# Nanobody design against a Bacillota MpsC domain protein

The target is a Na+-translocating membrane potential-generating system MpsC domain-containing protein from Bacillota, possibly just one domain of it.

Target sequence: MQSVMEKKICDEFIKFQKNLVGRGPECTRVMICRDMVIIRSSGVLTKEEKHVCGTPKGRSLVKQLRLELRDTYINQIESLIKSITFCKVNSSHGDISIRTGEHIEVFILDQDLEKRLQTGGMSQR

Starting nanobody: QLQLVESGGGLVQAGGSMRLSCAASRNINDYPVGWHRQAPGKQRELVAKILDELTQYADSVKGRFTISRDNTKNTVYLQMNSLKVEDTAVYYCAARGILESPEYWGQGTQVTVSS

The predicted pose of the binder on its target:
Amino acid sequence: MQSVMEKKICDEFIKFQKNLVGRGPECTRVMICRDMVIIRSSGVLTKEEKHVCGTPKGRSLVKQLRLELRDTYINQIESLIKSITFCKVNSSHGDISIRTGEHIEVFILDQDLEKRLQTGGMSQR
Amino acid sequence: QLQLVESGGGLVQAGGSMRLSCAASRNINDYPVGWHRQAPGKQRELVAKILDELTQYADSVKGRFTISRDNTKNTVYLQMNSLKVEDTAVYYCAARGILESPEYWGQGTQVTVSS
């Protein structure tokens, strides 16, 4: 059950990213750990962004662009997490490494989802 | 647009069983679908949700109600067993796409549990 949910989140996240920037990440991993959903992606920079990152100033500009972009879509990703996990998202925290082209996002949920899924996906407590 | 039609409601004695159906006008396999209910004078409450094989139930119905879907018929079911008078309500089917989108509701079906 947990692996089924992790895969569903992964597939929908990749689909969303393709619609947003015209391509998906090279690799995306999803892990549910206690009350958190953790999404790690690699290869998230476009060719244009990689070219600009040839200088320290360019990397700073790309970092700022990605932070601004996240602000435009993060509520939609929170809705995606809510729809799949059946949990409210209390907060989300994310950052991108311009040096490595890696992205991490952590969603804090209103319940221990890992424990809930160990009881067969039924309402817990 | 997506239309949802509930059926299967009616009068049943306490301890009895009933199955509700929610028929969709088009494919909803990728939609989370929920059953909600509203008793007279009370707020509408979630009863059960399903997405693929992932399910969740309200504590008040856990172990008595089962949500399921038939992907070939675009239909979601709520099997209600061991019914109690307090289960009396109008039952609504609701669906919303995974991304933030409009929530679609059926018009409801009455379930009445007599003692």

The site is mostly helical. It includes target Val4, Met5, Lys8, Glu12, Phe16 and much of the stretch from Gln76 to Ile84, with Met1 and Phe86 in loops. Numbering is sequential along each chain and follows no antibody scheme. All structures and binding outcomes here are computed, not measured.

Each trial makes swaps in the baseline, the best nanobody so far. Swaps carry forward only where stated.

## Trial 1

Gln56→Tyr changes a CDR2 residue resting on target Phe86, and Glu100→Arg a CDR3 residue whose backbone hydrogen-bonds to target Ser79. Predicted binding is about the same. Tyr56 still meets Phe86, while Arg100 has no lasting contact.

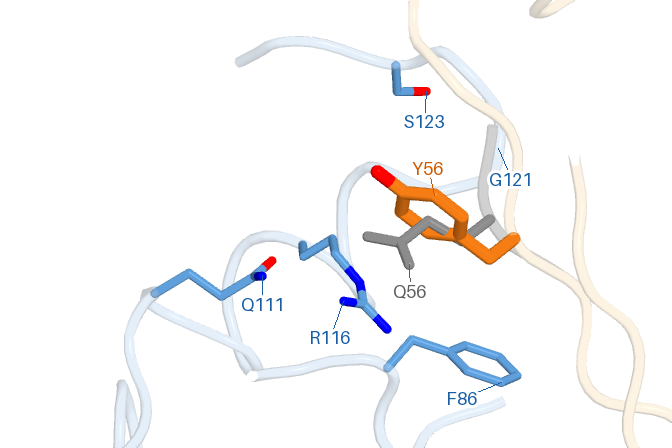
Gln56→Tyr, with the old side chain gray, the new one orange, and target residues including Phe86 and Arg116 blue. In every panel, a dashed line is a polar contact in that particular model; the discussion ignores those that don't recur across predictions.

## Trial 2

Gln56→Tyr, beside target Phe86, now comes with Leu99→Phe in CDR3, where leucine touches target Phe16 and Leu80. The variant is expected to be a stronger binder, and both swaps enter the baseline. Both residues keep their partners, and Phe99 adds target Gln76. Its ring may cover this hydrophobic patch better, although neither swap is tested alone.

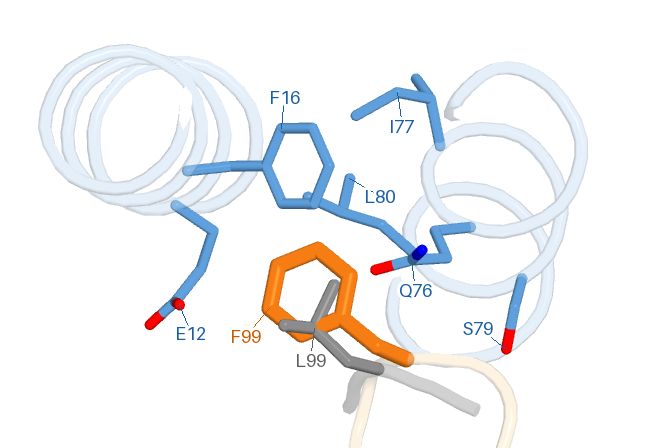
Leu99→Phe near target Phe16, Gln76 and Leu80.

## Trial 3

Leu51→Met alters a CDR2 contact with target Lys8 and Ile84, while Arg96→Tyr removes a CDR3 positive charge near target Lys82. Predicted binding is much weaker. The nanobody cannot be placed reliably, so no new contacts explain the loss.

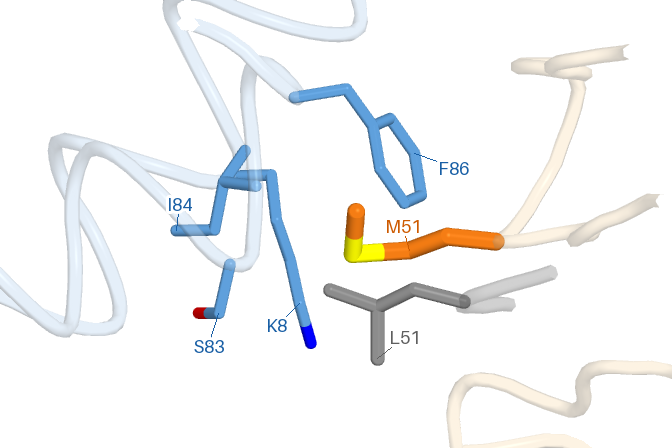
Leu51→Met near target Lys8 and Ile84.

## Trial 4

In CDR2, Lys49→Ile and Glu53→Ile replace residues lying against target Phe86 and Val4, respectively. This design is expected to be a far weaker binder. No dependable bound arrangement emerges; perhaps branched isoleucines fit less well than long, flexible side chains, even beside hydrophobic partners.

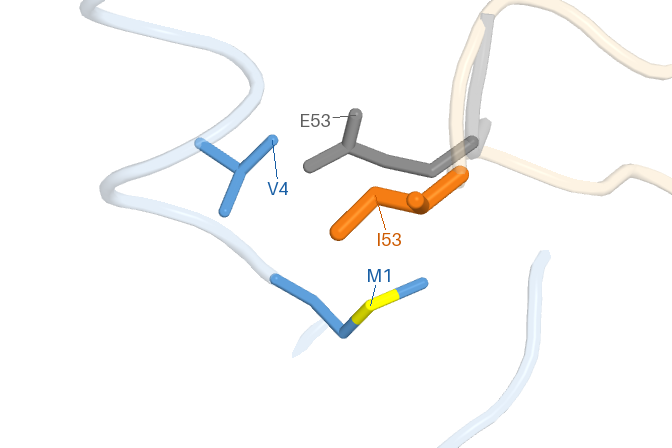
Glu53→Ile near target Met1 and Val4.

## Trial 5

Pro102→Arg changes a CDR3 residue with no stable target contact. Predicted binding is essentially unchanged. Arginine finds no steady partner either, which may be why.

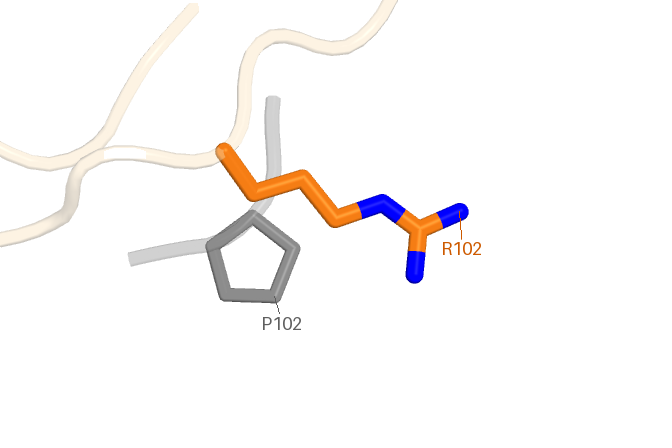
Pro102→Arg, with no target residue close enough to draw.

## Trial 6

Leu51→Arg puts a charge where leucine meets target Lys8 and Ile84, and Arg96→Ser removes one near target Lys82. Predicted binding is far weaker. Repulsion between Arg51 and Lys8 is plausible, but the modelled complex is too uncertain to blame either swap.

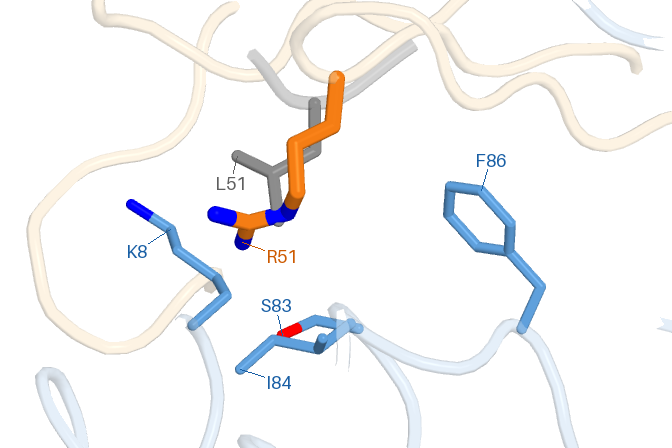
Leu51→Arg near target Lys8 and Ile84.

## Trial 7

Pro32→Val changes a CDR1 residue that grazes target Ser83, and Ser101→Asp a CDR3 residue with no steady contact. The result is expected to be a much stronger binder, and both swaps are kept. Val32 settles against Ser83, Asp101 remains unpartnered, and binder Ile98 loses target Glu12. Closer packing or a changed loop shape could contribute, but the credit cannot be divided.

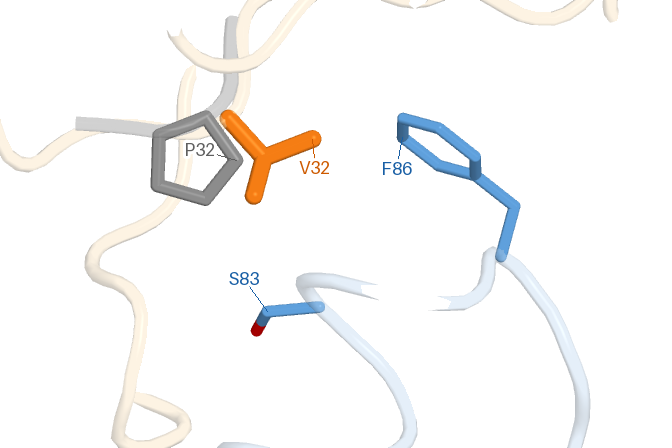
Pro32→Val near target Ser83 and Phe86.

## Trial 8

In CDR2, Glu53→Asp shortens the residue touching target Val4, and Tyr57→Trp enlarges one without a regular partner. Predicted binding is weaker. Trp57 reaches target Gln124 and Arg125, but Asp53 loses Val4. Contacts at the chain's end may be a poor trade for one on the helix.

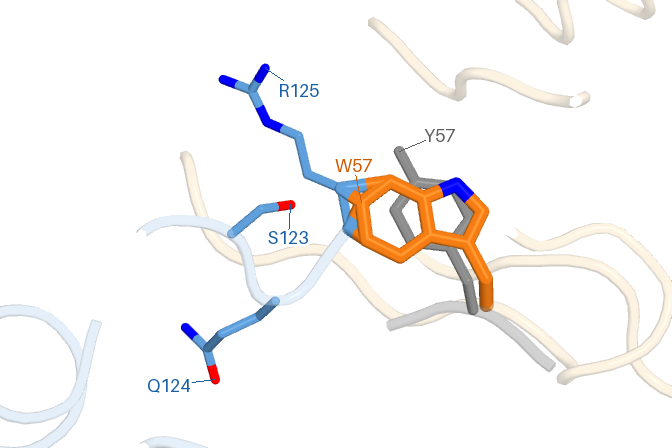
Tyr57→Trp near target Ser123, Gln124 and Arg125.

## Trial 9

Asp52→Trp replaces CDR2's salt bridge to target Lys8, and Thr55→His a glancing contact with target Phe86. Predicted binding stays about level. Trp52 lies against target Lys8, Glu12 and Ile84, and His55 against Arg125. Binder Glu53 takes over the salt bridge, which may compensate.

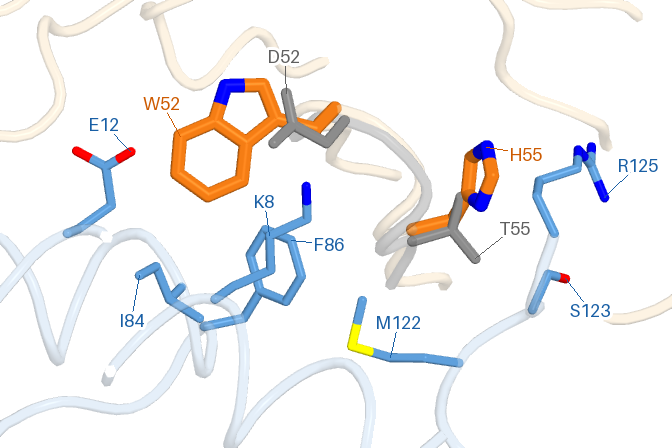
Thr55→His and Asp52→Trp near target Lys8, Glu12, Ile84 and Arg125.

## Trial 10

Val32→Thr adds a hydroxyl beside target Ser83, while Phe99→Leu removes the ring on target Phe16, Gln76 and Leu80. The variant is expected to be a weaker binder. Thr32 hydrogen-bonds to the Ser83 backbone and touches target Phe86, but Leu99 loses Gln76. The new bond may not repay the reduced packing.

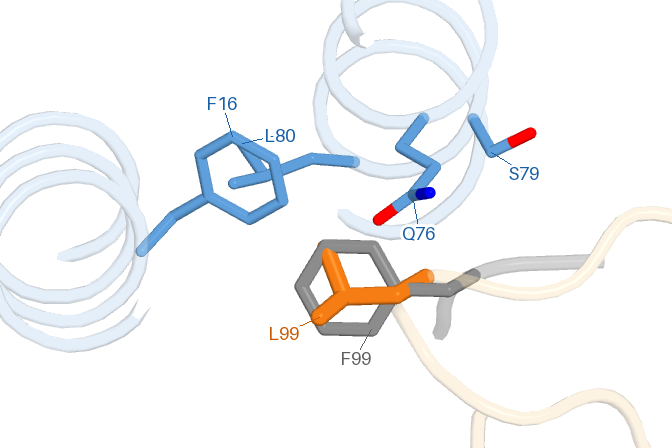
Phe99→Leu near target Phe16, Gln76 and Leu80.

## Trial 11

Pro102→Arg returns on the current baseline, where proline still lacks a stable contact. Predicted binding is stronger, and the swap is kept. Arg102 has no steady partner, but binder Asp101 now hydrogen-bonds to target Ser79 and binder Ile98 regains target Glu12, while some other contacts lapse. The effect is probably indirect and, given trial 5, seems to depend on Val32, Asp101 or both.

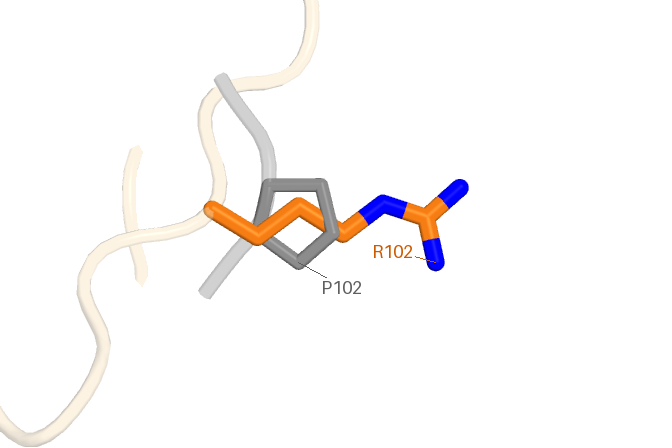
Pro102→Arg, with no target residue near enough to show.

## Trial 12

Lys49→Val shortens a residue on target Phe86, and Phe99→Tyr adds a hydroxyl to the ring on target Phe16, Gln76 and Leu80. Predicted binding weakens. Val49 keeps Phe86, while Tyr99 hydrogen-bonds to target Glu12 but loses Gln76. Stripping water from the hydroxyl may offset its bonds, though Val49 could also be responsible.

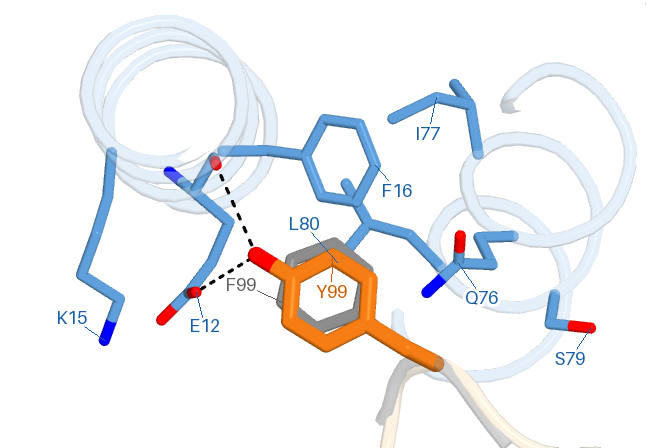
Phe99→Tyr near target Glu12, Phe16 and Leu80.

## Trial 13

Arg96→Tyr, alone this time, replaces a residue that rests against target Lys82 and hydrogen-bonds to target Ser83. The design is expected to be a much weaker binder. It has no convincing placement on the target. Arginine's reach and hydrogen bonding probably outweigh any repulsion from Lys82.

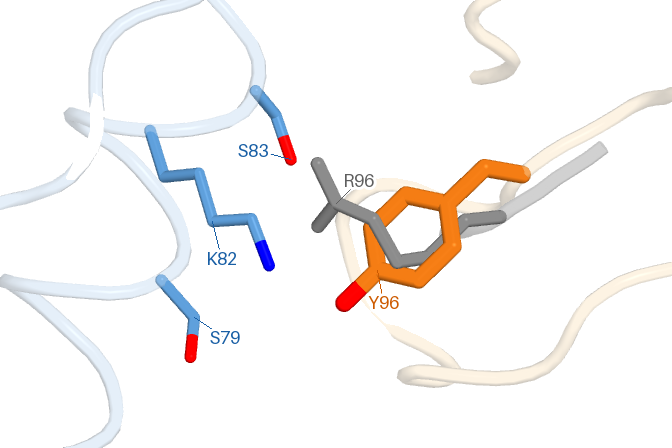
Arg96→Tyr near target Ser79, Lys82 and Ser83.

## Trial 14

Val32→Pro and Phe99→Leu restore two starting residues. Val32 brushes target Ser83 and Phe86, and Phe99 covers target Phe16, Gln76 and Leu80. Predicted binding is much weaker. Leu99 keeps all three partners and Pro32 grazes Ser83, but binder Arg96 loses its hydrogen bond to that serine, suggesting effects beyond the swapped positions.

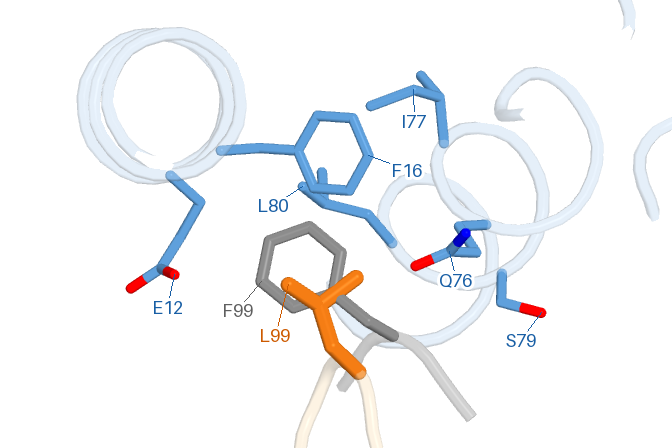
Phe99→Leu among target Glu12, Phe16, Gln76 and Leu80.

## Trial 15

Leu51→Gln makes the residue on target Ile84 polar, and Tyr56→Ala removes a ring lying on target Phe86 and Arg116. A far weaker binder is expected. The complex cannot be modelled with confidence, though either swap could cost CDR2 hydrophobic packing.

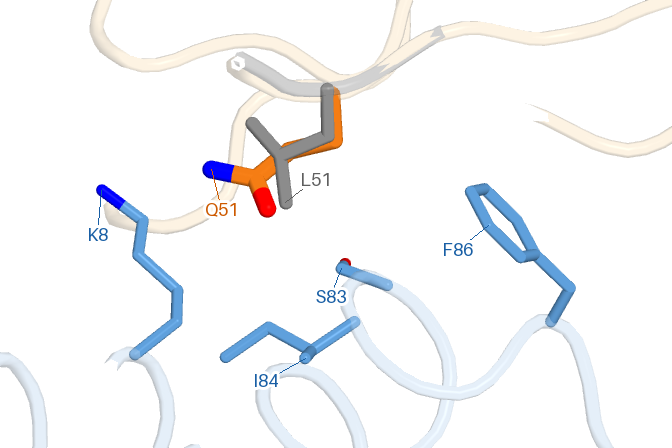
Leu51→Gln, laid onto the earlier design's pose, near target Ile84 and Phe86.

## Trial 16

In CDR3, Glu100→Ser changes a residue that skims target Ser79, and Glu103→Asp one with no lasting contact. Predicted binding is about the same. Ser100 also skims Ser79 and Asp103 stays unpartnered, so both side chains seem peripheral.

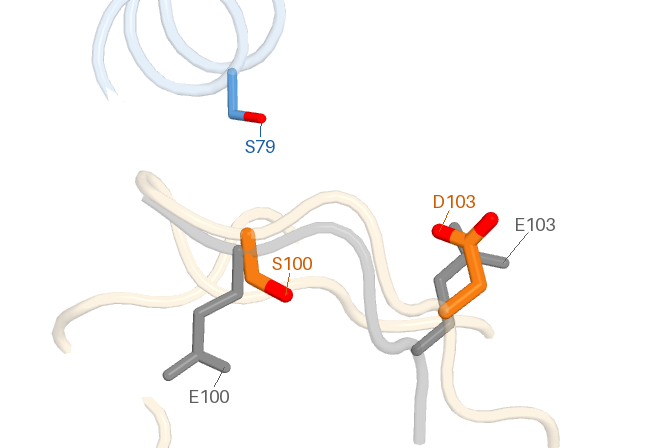
Glu100→Ser and Glu103→Asp with target Ser79.

## Trial 17

Leu51→Ile reshapes the contact with target Ile84. Ile98→Phe enlarges a CDR3 residue that touches target Glu12, Leu80 and Ser83, with backbone hydrogen bonds to the last two. Predicted binding is far weaker. No trustworthy placement results; the ring may crowd those bonds, or position 51 may need leucine's shape.

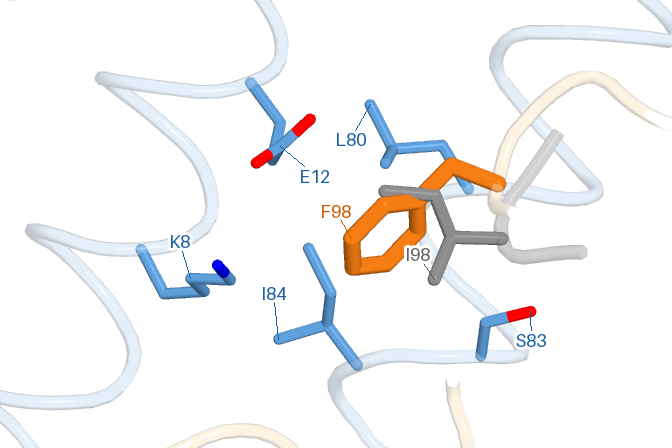
Ile98→Phe near target Glu12, Leu80 and Ser83.

## Trial 18

Phe99→Val shrinks the side chain spanning target Phe16, Gln76 and Leu80. The variant is expected to be a weaker binder. Val99 reaches only Leu80, and a new salt bridge from binder Asp30 to target Lys15 apparently cannot make up for the lost coverage.

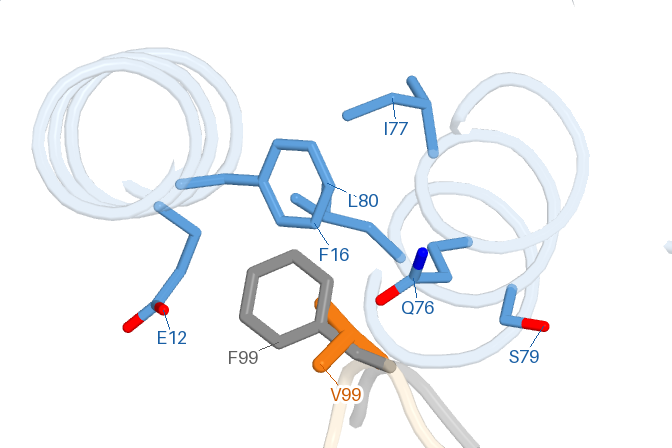
Phe99→Val near target Phe16, Gln76 and Leu80.

## Trial 19

Tyr56→Trp enlarges the ring on target Phe86 and Arg116, while Phe99→Ser removes the one on target Phe16, Gln76 and Leu80. Predicted binding is much weaker. The nanobody shifts, Trp56 keeps only Phe86, Ser99 makes just faint contacts, and binder Ile98 no longer packs against Leu80. CDR3 has probably lost a hydrophobic anchor, though Trp56 may contribute.

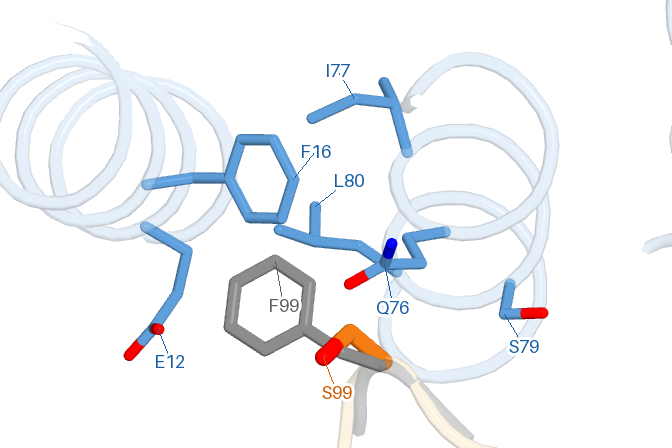
Phe99→Ser near target Phe16, Gln76, Ser79 and Leu80.

## The final design

The best design is the baseline from trial 11, carrying Pro32→Val, Gln56→Tyr, Leu99→Phe, Ser101→Asp and Pro102→Arg. It is expected to be a much stronger binder than the start, and its interface is modelled with moderate confidence.

Final sequence: QLQLVESGGGLVQAGGSMRLSCAASRNINDYVVGWHRQAPGKQRELVAKILDELTYYADSVKGRFTISRDNTKNTVYLQMNSLKVEDTAVYYCAARGIFEDREYWGQGTQVTVSS

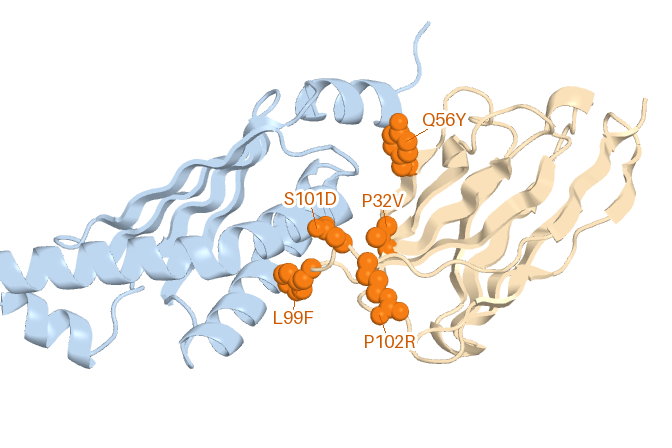
The final complex, with the target pale blue, the binder pale orange and side chains that differ from the start as orange spheres.

## What this target wants

In CDR3, the predictions favor phenylalanine at 99, spanning target Phe16, Gln76 and Leu80, and arginine at 96, hydrogen-bonded to target Ser83 despite the nearby positive charge. Single swaps support both. Binder Ile98 adds packing and backbone hydrogen bonds to the same helix. Binder Val32 and Asp101 are favored as a pair, and Arg102 helps once they are present.

In CDR2, the favored design sets Leu51 on target Ile84, Lys49 and Tyr56 on target Phe86, Glu53 and Leu54 on target Val4, and an acidic side chain by target Lys8. The evidence here is less direct, since these positions never change alone and Leu54 is untested.

The predictions argue against small or hydroxyl-bearing residues at 99 and against replacing Arg96. Every paired swap involving Leu51 or Ile98 also gives much weaker predicted binding, whereas binder positions 100 and 103 appear tolerant.